# Designing a nanobody against a transglycosylase SLT domain-containing protein

The most distinctive residue at this site is a leucine on a target helix, a hydrophobic side chain with an arginine next door and a glutamate one turn away. The target is a transglycosylase SLT domain-containing protein, and the binder is a nanobody.

Target sequence: MRLLAFLLLLLPGTVLAQPSPMALCRAAIASAEREYGLPAGLLAAIGRVESGRRDPVTGETGPYPWTMNAEGAGKYFPGKAEAVAEVRQLRAGGMRIIDVGCMQINLHHHPNAFSSIEEAFDPMANARYAARFLSELKAASGDWMTAAGHYHSHTPSRAEAYRAQVALRWPEEQRQAGSAPAWQPGWSNTPRPPAMGAPVTASLAGMSIRSAPPPTIIRSPGAMAEGERGRGLDAYRAMAIPLATGPSPSLLRGLPGVRG

Starting nanobody: EVQLVESGGGLVQAGGSLRLSCAASGFTFPIRLTTWYRQAPGKEREWVAAITDIGKTFYADSVKGRFTISRDNSKNTVYLQMNSLKPEDTAVYYCNVETEDEYGYTEHYWGQGTQVTVSS

The predicted pose of the binder on its target:
Amino acid sequence: MRLLAFLLLLLPGTVLAQPSPMALCRAAIASAEREYGLPAGLLAAIGRVESGRRDPVTGETGPYPWTMNAEGAGKYFPGKAEAVAEVRQLRAGGMRIIDVGCMQINLHHHPNAFSSIEEAFDPMANARYAARFLSELKAASGDWMTAAGHYHSHTPSRAEAYRAQVALRWPEEQRQAGSAPAWQPGWSNTPRPPAMGAPVTASLAGMSIRSAPPPTIIRSPGAMAEGERGRGLDAYRAMAIPLATGPSPSLLRGLPGVRG
Amino acid sequence: EVQLVESGGGLVQAGGSLRLSCAASGFTFPIRLTTWYRQAPGKEREWVAAITDIGKTFYADSVKGRFTISRDNSKNTVYLQMNSLKPEDTAVYYCNVETEDEYGYTEHYWGQGTQVTVSS
């Protein structure tokens, strides 16, 4: 008697896991860069400034999709469902200035960008909106680096500071652009956005993707000598410079318990 | 212990020059970006110039062509050469450095500032 090997056919050994959250952002951003004819790695560099964190397994730094910032209080979440639930709760409590996803799109300033909070966090929908927005900023200014600054702020000093942050990261993201996995249609079930029904006008050219940047961190030499690590947003906020006109602090990255 | 020390400020006539220094010490992680900011009384802090760890430089439009940022890795020091100074350049100048900690979080450190006064 031979037991047939049909049991091997019942265990395909396929755990069709989604890529890491960072890889979802990178794939979506790379796809959006190609779709909108953006310079390779530019949108990824912006995404890293907006939602960047280090992957604790690989050590790589990249944009992270389960990211929100509520009035300067940012958090990274382990999954989409947790991020969506938090934004829902904050909005039910009356909060309006909330930045979401890979590209940190402000839901108040861009009220027509998405049909739902779930779509706003979807890496492909989020990246495509940001790519369109950056393209329109480029059309208005005639220059990609000027557009990158305007992505953050139309205040000249803030825009210039943001450009330096992007330029620091752009060469690294150009190298990563060739390594991004191809976007797979089933990863988020978000359809490619249609040409938006509402016309995109000069109002987008005058907008920033999000609220004013959070305050810059002030550190005393003694505080830094303590070797504090993995500090949350609350620690950084307690040390902020009183004036809110400096460059944005780096986006919050994977810090446990971070909230405003 | 981490320190940032700005120096080289002072009083100068319009059209004159100053060289600011930002000396860094005690950092355990690489400095990725060094930035000069300035703040005049009653005004918002303004970004002026920046230099990356690979030597790429950036300037505010208001200072481009007059100011030069540079670094000396042997001294862990960044310089801001300010030429053709104008009364509008009067401010406290701050050095800011960006590092990454062991977890990959970006951190910023500020010096105490150095006063620059440009008289008419």
């Amino acid at each position: 008697m031979r037991l047939l090997a049909f049991l091997l056919l019942l265990l395909p050994g396929t755990v069709l896991a989604q890529p890491s959250p960072m890889a979802l952002c990178r794939a979506a951003i790379a796809s959006a860069e190609r779709e909108y004819g953006l310079p390779a790695g530019l949108l990824a560099a912006i995404g890293r400034v907006e939602s960047g964190r280090r992957d604790p397994v690989t050590g790589e730094t990249g944009p992270y999709p389960w990211t929100m910032n509520a009035e300067g209080a940012g958090k990274y979440f382990p999954g989409k469902a947790e991020a969506v639930a938090e934004v829902r709760q904050l909005r039910a409590g009356g909060m309006r200035i909330i930045d979401v996803g890979c590209m940190q799109i402000n839901l108040h300033h861009h009220p027509n960008a998405f049909s739902s909070i779930e779509e706003a966090f979807d890496p492909m929908a989020n990246a495509r909106y940001a790519a369109r927005f950056l393209s329109e900023l480029k059309a208005a200014s005639g220059d990609w680096m000027t557009a990158a600054g305007h992505y953050h702020s139309h205040t000249p000093s803030r825009a210039e500071a943001y450009r330096a942050q992007v330029a620091l990261r752009w060469p690294e993201e150009q190298r990563q652009a060739g390594s991004a996995p191809a976007w797979q249609p089933g990863w988020s079930n978000t359809p490619r956005p249609p040409a938006m029904g509402a016309p995109v006008t000069a109002s987008l050219a005058g907008m920033s993707i999000r609220s004013a940047p959070p305050p810059t961190i002030i550190r005393s030499p003694g505080a830094m000598a303590e070797g504090e690590r993995g500090r949350g947003l609350d620690a950084y906020r307690a040390m902020a410079i009183p004036l809110a006109t400096g460059p944005s602090p780096s986006l919050l990255r994977g810090l446990p318990g971070v909230r405003g | 212990e981490v320190q940032l020390v700005e120096s080289g400020g002072g009083l100068v006539q319009a059209g004159g020059s100053l060289r600011l220094s930002c000396a860094a010490s005690g950092f355990t992680f690489p400095i990725r970006l060094t930035t000069w900011y300035r703040q005049a009384p009653g005004k918002e802090r303004e970004w002026v110039a920046a230099i990356t760890d690979i030597g790429k430089t950036f300037y505010a439009d208001s200072v481009k062509g007059r100011f030069t940022i540079s670094r000396d890795n042997s001294k862990n020091t960044v310089y801001l050469q300010m030429n053709s100074l104008k009364p509008e350049d009067t401010a406290v100048y701050y050095c800011n450095v960006e590092t990454e900690d062991e977890y990959g979080y970006t951190e910023h450190y500020w010096g105490q500032g150095t006063q620059v006064t440009v008289s008419s």

Numbering is sequential along each chain and follows no antibody scheme. All structures and binding effects here are computed, and only experiments could confirm them.

Initially, the nanobody's R32 rests against that leucine, target L168, and forms a salt bridge with target E172. Its framework residue W47 covers target E160 and A161, while its CDR3 glutamates E98 and E100 pair with target arginines. Each trial modifies the baseline, meaning the best design so far.

## Trial 1: F58->L, T106->D, Y109->D

Together, F58->L, T106->D and Y109->D are predicted to be very harmful. In the baseline, F58 in CDR2 lies on target A164 and A167. In CDR3, T106 only grazes target R169, and Y109 has no consistent partner. The variant cannot be placed reliably, and the effect of losing the ring cannot be separated from that of adding negative charges.

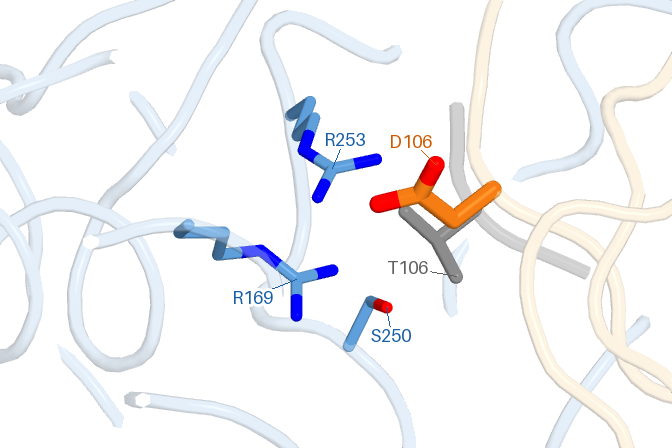
T106->D overlaid on the baseline pose, with the old side chain gray, the new one orange, and target R169, S250 and R253 blue. Here and below, any dashes link polar atoms that lie close in one sampled model; a bond that most other predictions lack is treated as absent in the text.

## Trial 2: L33->K, Y103->F, T106->I

Combining L33->K in CDR1 with Y103->F and T106->I in CDR3 is also predicted to be severely harmful. The original contacts are light: L33 with target Q165 and L168, Y103 with target R54, and T106 with target R169. A lysine may sit poorly beside the target's leucine, but without a dependable pose that is a guess.

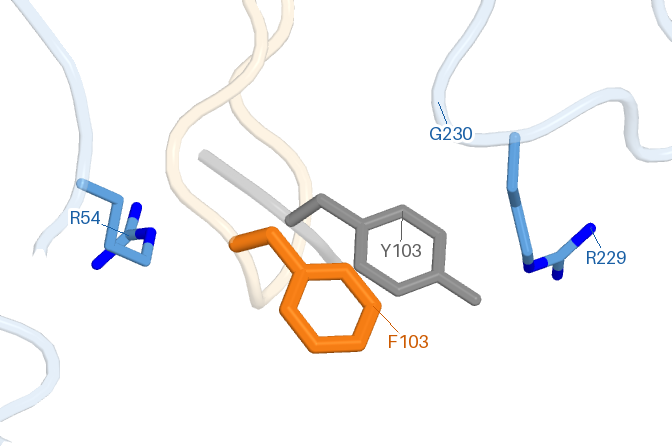
Y103->F overlaid on the baseline pose, with target R54, R229 and G230.

## Trial 3: F58->M

F58->M is predicted to be very helpful and enters the baseline. The methionine keeps the contact with target A164 but gives up A167. As the pose shifts, binder W47 also reaches A164, and binder Y105 settles against target Y76. A flexible hydrophobic chain may let the nanobody seat better on these small alanines than a rigid ring does.

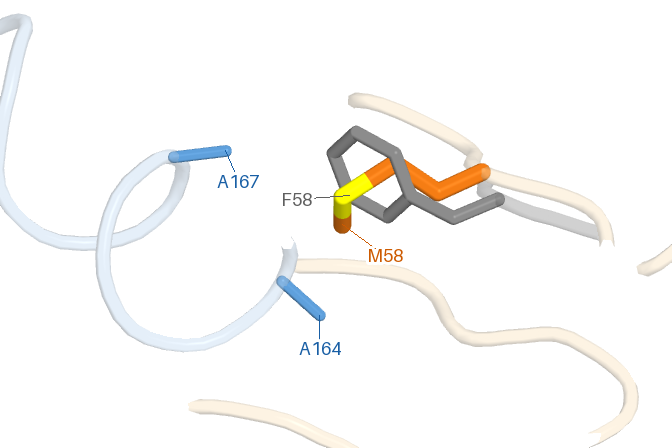
F58->M beside target A164 and A167.

## Trial 4: H108->Y

The prediction for H108->Y in CDR3 is strongly harmful. The histidine merely brushes target Q165, Y236 and M239, and the variant has no trustworthy pose. The larger ring might crowd this edge, though such faint contacts do not explain the loss.

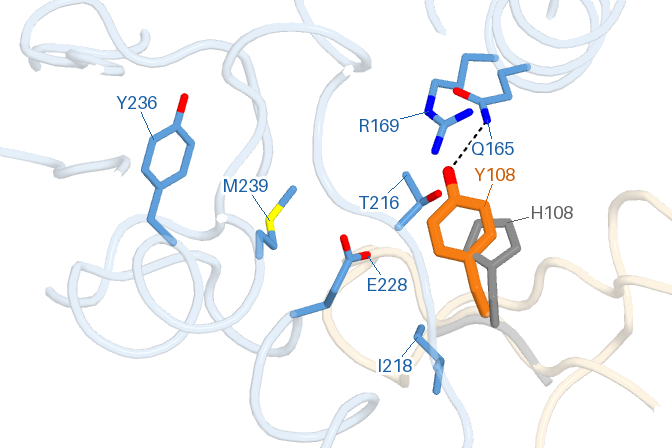
H108->Y among target residues including Q165, R169, Y236 and M239.

## Trial 5: E98->L

On its own, E98->L is predicted to be harmful. The glutamate hydrogen-bonds to target Q165 and forms a salt bridge with R169, whereas leucine can do neither and only skims target L168 and R169. The pose shifts, separating binder W47 from target A164 and breaking binder T106's hydrogen bond to R169. Polar contacts seem to be traded for little packing.

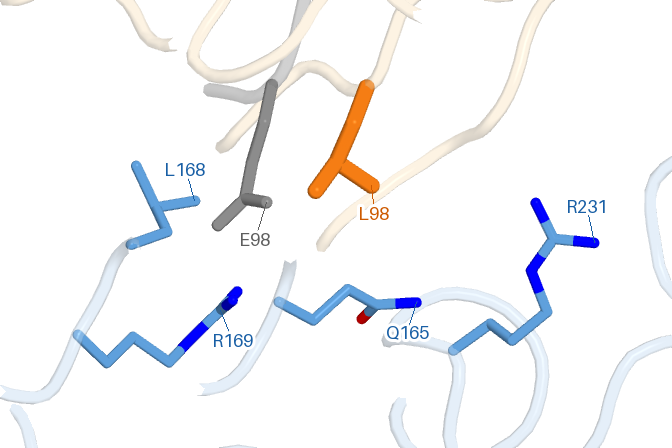
E98->L with target Q165, L168, R169 and R231.

## Trial 6: E98->L, Y105->G, E107->Q

As a set, E98->L, Y105->G and E107->Q are predicted to be helpful, and all three carry forward. The nanobody adopts a different pose, in which L98 packs against target Q165. Glycine at 105 gives up the tyrosine's contact with target Y76, and Q107 lightly touches target L252, where the glutamate had no regular partner.

The leucine that was unfavorable alone thus belongs to a favorable combination. Removing a ring and a charge may let CDR3 settle differently, but no single substitution can take the credit.

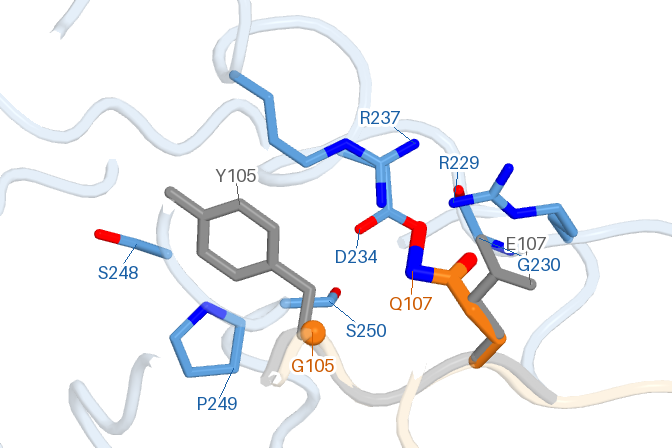
E107->Q and Y105->G, with the old binder overlaid on the new pose near target residues including R229, D234 and R237.

## Trial 7: D53->N

D53->N in CDR2 is predicted to be harmful. It removes a charge while roughly preserving shape, and both side chains only graze target L168. The pose shifts and binder framework residue R45 loses its packing on target M224, but nothing local explains the result.

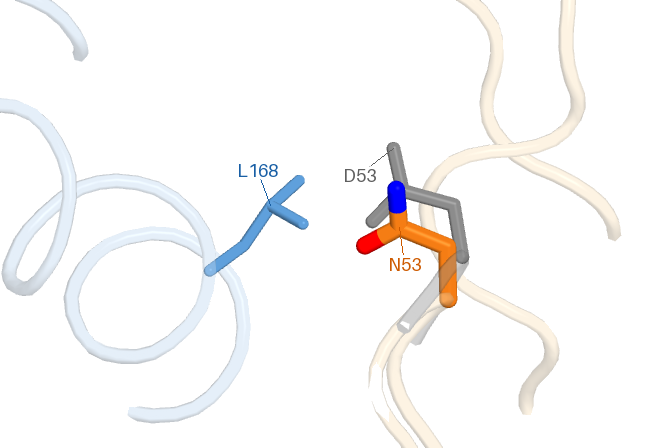
D53->N next to target L168.

## Trial 8: R32->L, L33->F, Y109->R

Making R32->L, L33->F and Y109->R at once is predicted to be highly harmful, and no reliable pose emerges. Leucine cannot reproduce R32's salt bridge to target E172. Phenylalanine adds bulk where L33 now fits against target A164, while Y109 has no stable contact to lose. Either CDR1 change is a plausible cause, although the new charge at 109 could contribute.

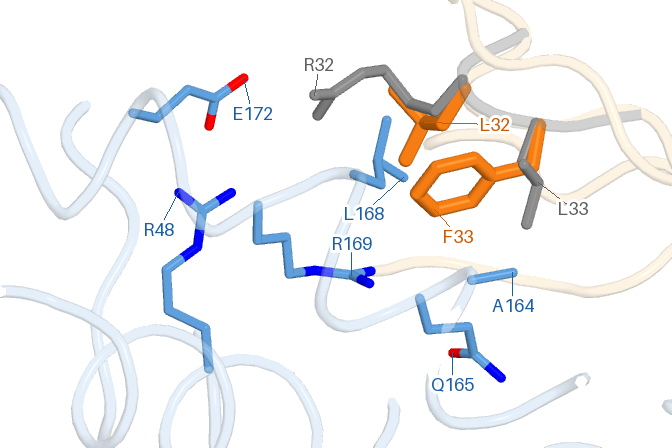
L33->F and R32->L overlaid on the baseline pose, with target residues including R48, A164, L168 and E172.

## Trial 9: N96->R

A very harmful effect is predicted for N96->R in CDR3. Neither side chain holds a contact with the target, yet the nanobody takes a different pose. The long, charged arginine may disturb the base of the loop, though the contacts offer no direct explanation.

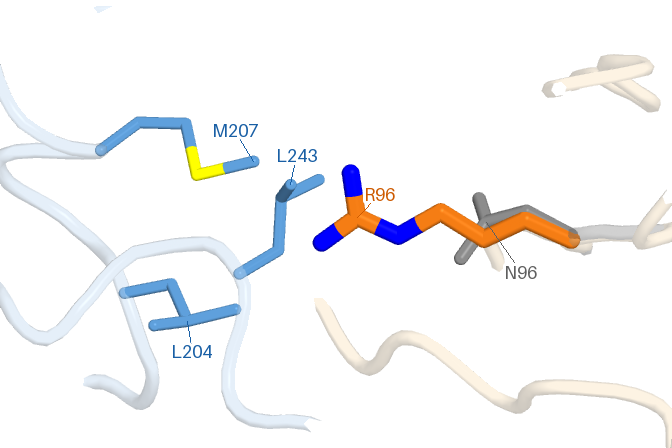
N96->R, with the old binder overlaid on the new pose near target L204, M207 and L243.

## Trial 10: G105->L

G105->L is predicted to be strongly helpful and joins the baseline. Where glycine had no lasting contact, leucine packs against target R53 and Y76. An arginine's aliphatic stem and a tyrosine's ring both suit a hydrophobic neighbor, which probably accounts for the gain. The pose shifts and binder R45 leaves target M224, as in trial 7, so that contact appears dispensable.

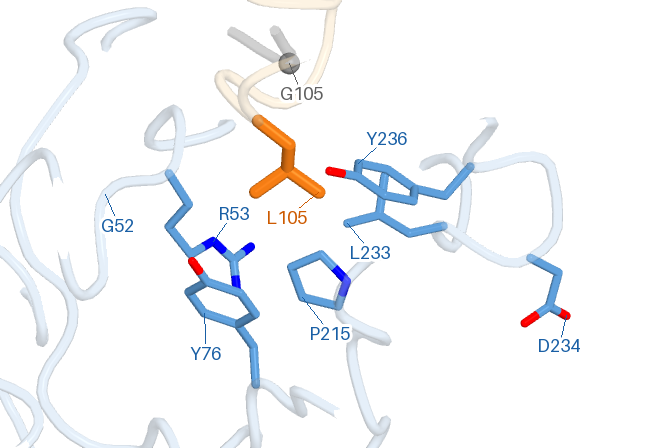
G105->L with target residues including G52, R53 and Y76.

## Trial 11: G104->S

One position earlier, G104->S is predicted to be harmful. The glycine skims target G52, R53, R54 and T61. Serine packs against R53 and R54, and the shifted pose brings binder Y103 onto target P56. These added contacts do not explain the decline; perhaps the loop needs a backbone shape that glycine adopts more easily.

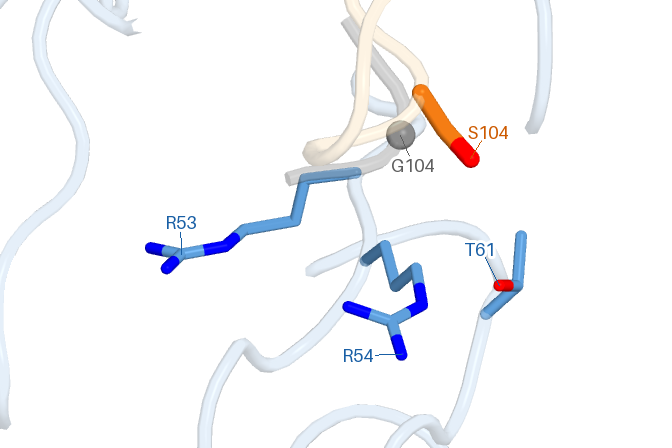
G104->S beside target R53, R54 and T61.

## Trial 12: M58->D, L105->G, Y109->F

The combination of M58->D, L105->G and Y109->F is predicted to be very harmful and yields no credible pose. It puts a charge where M58 covers target A164 and removes the leucine lying on target R53 and Y76. Losing both hydrophobic contacts probably matters more than losing the hydroxyl of Y109, which has no regular target partner.

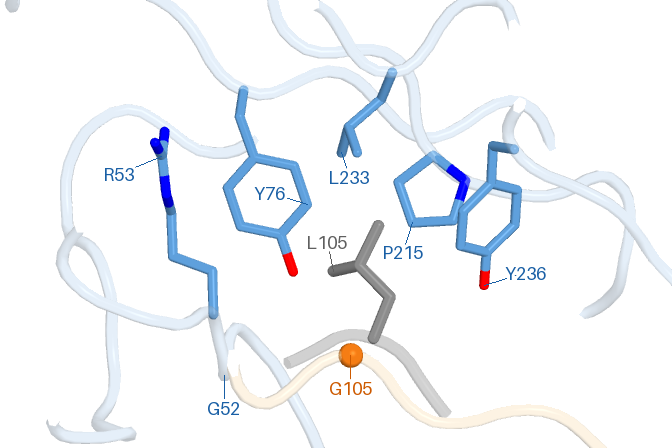
L105->G overlaid on the baseline pose, with target residues including G52, R53 and Y76.

## Trial 13: R32->F

R32->F is predicted to be severely harmful, leaving the nanobody's placement uncertain. Despite the like charge of nearby target R48, the arginine both packs on target L168 and pairs with E172. Phenylalanine could supply only the packing, which suggests that the salt bridge or arginine's flexible reach matters.

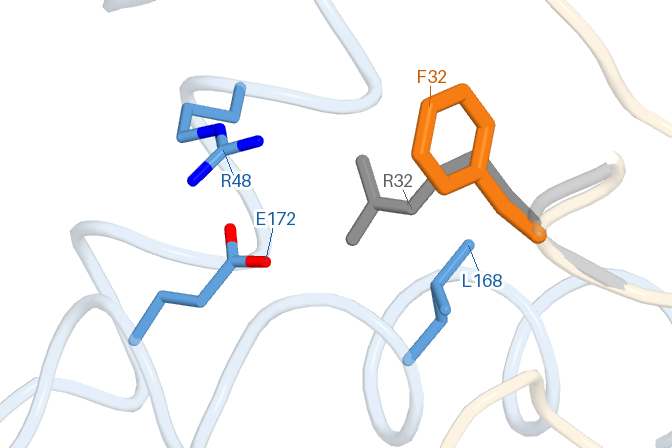
R32->F overlaid on the baseline pose, with target R48, L168 and E172.

## Trial 14: D101->M

For D101->M in CDR3, the predicted effect is very harmful. The baseline has a backbone hydrogen bond between D101 and target R54, and the variant cannot be positioned with confidence. Since a backbone bond might survive a side-chain swap, the aspartate may also help by shaping the loop or complementing the target's arginines.

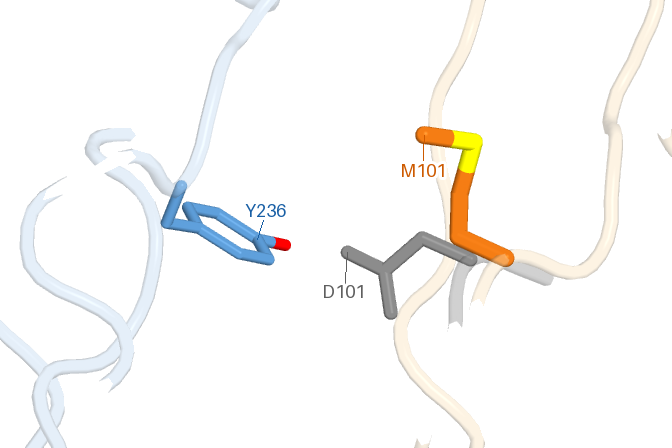
D101->M overlaid on the baseline pose, with target Y236.

## Trial 15: L98->F, Y103->F, L105->Y

Jointly, L98->F, Y103->F and L105->Y are predicted to be strongly harmful. F98 keeps target Q165 and adds L168, but F103 merely packs on target R54, where Y103 made a backbone-to-backbone hydrogen bond. Y105 leaves target R53 and Y76 for A235, and binder T106 loses its hydrogen bond to target R169. The added bulk may push CDR3 out of register as the pose shifts.

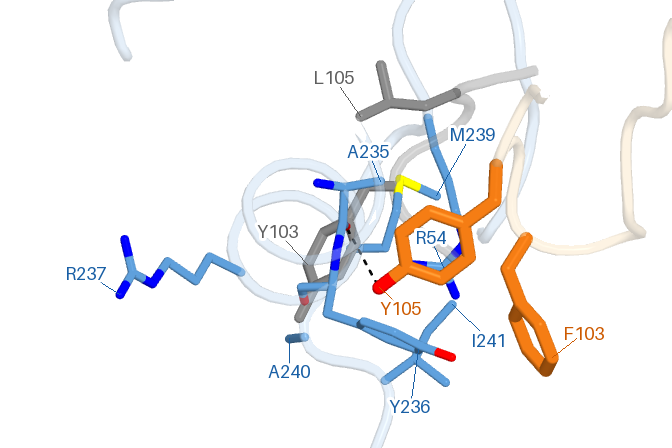
L105->Y and Y103->F with target residues including R54, A235 and Y236.

## Trial 16: H108->Q

H108->Q is predicted to be harmless but brings no clear gain, so the baseline keeps histidine. Although the pose shifts, both residues just brush target Q165. Alongside trial 4, this suggests that the position accepts a modest polar side chain more readily than a large ring.

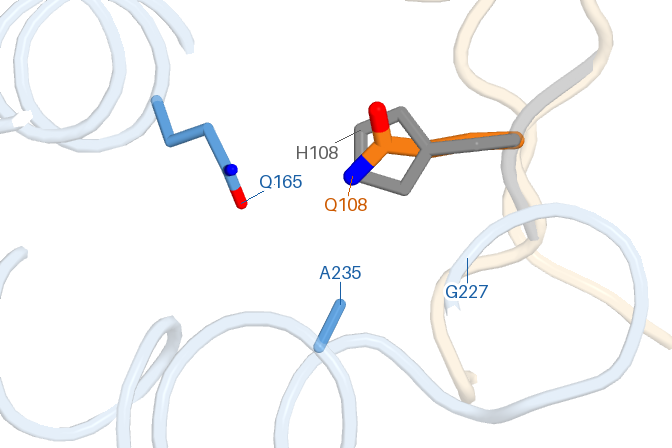
H108->Q, with the old binder overlaid on the new pose near target Q165, G227 and A235.

## What the target wants

The best design comes from trial 10 and is predicted to bind far better than the start. Its net substitutions are F58->M, E98->L, Y105->L and E107->Q.

Final nanobody: EVQLVESGGGLVQAGGSLRLSCAASGFTFPIRLTTWYRQAPGKEREWVAAITDIGKTMYADSVKGRFTISRDNSKNTVYLQMNSLKPEDTAVYYCNVLTEDEYGLTQHYWGQGTQVTVSS

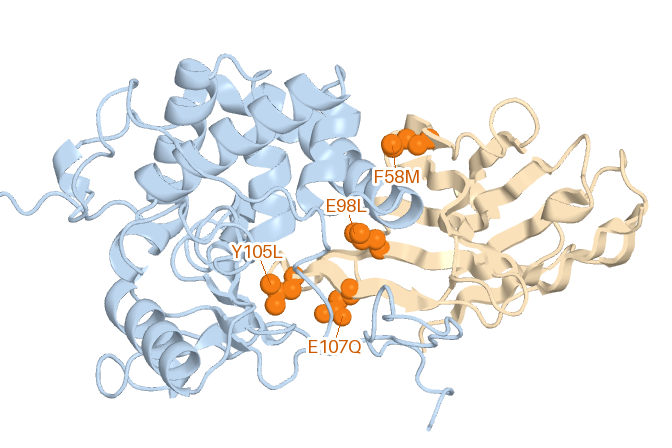
The final complex, with the target pale blue, the binder pale orange and side chains that differ from the start as orange spheres.

Along the target helix, the predictions favor arginine at binder position 32, against L168 and E172, and flexible, hydrophobic methionine at 58, against A164. Leucine at 98 is favored only as part of the combined CDR3 change. The nanobody's framework adds contacts that were never varied, including E44 with target R158 and W47 with target S157, E160 and A161.

In CDR3, they favor leucine at 105 against target R53 and Y76, glycine at 104 and aspartate at 101. That loop makes backbone hydrogen bonds from positions 101 to 103 with target R54, while binder E100 pairs with target R48 and R169. The changes to avoid are a hydrophobic residue at 32, asparagine at 53, arginine at 96, methionine at 101, serine at 104 and tyrosine at 108.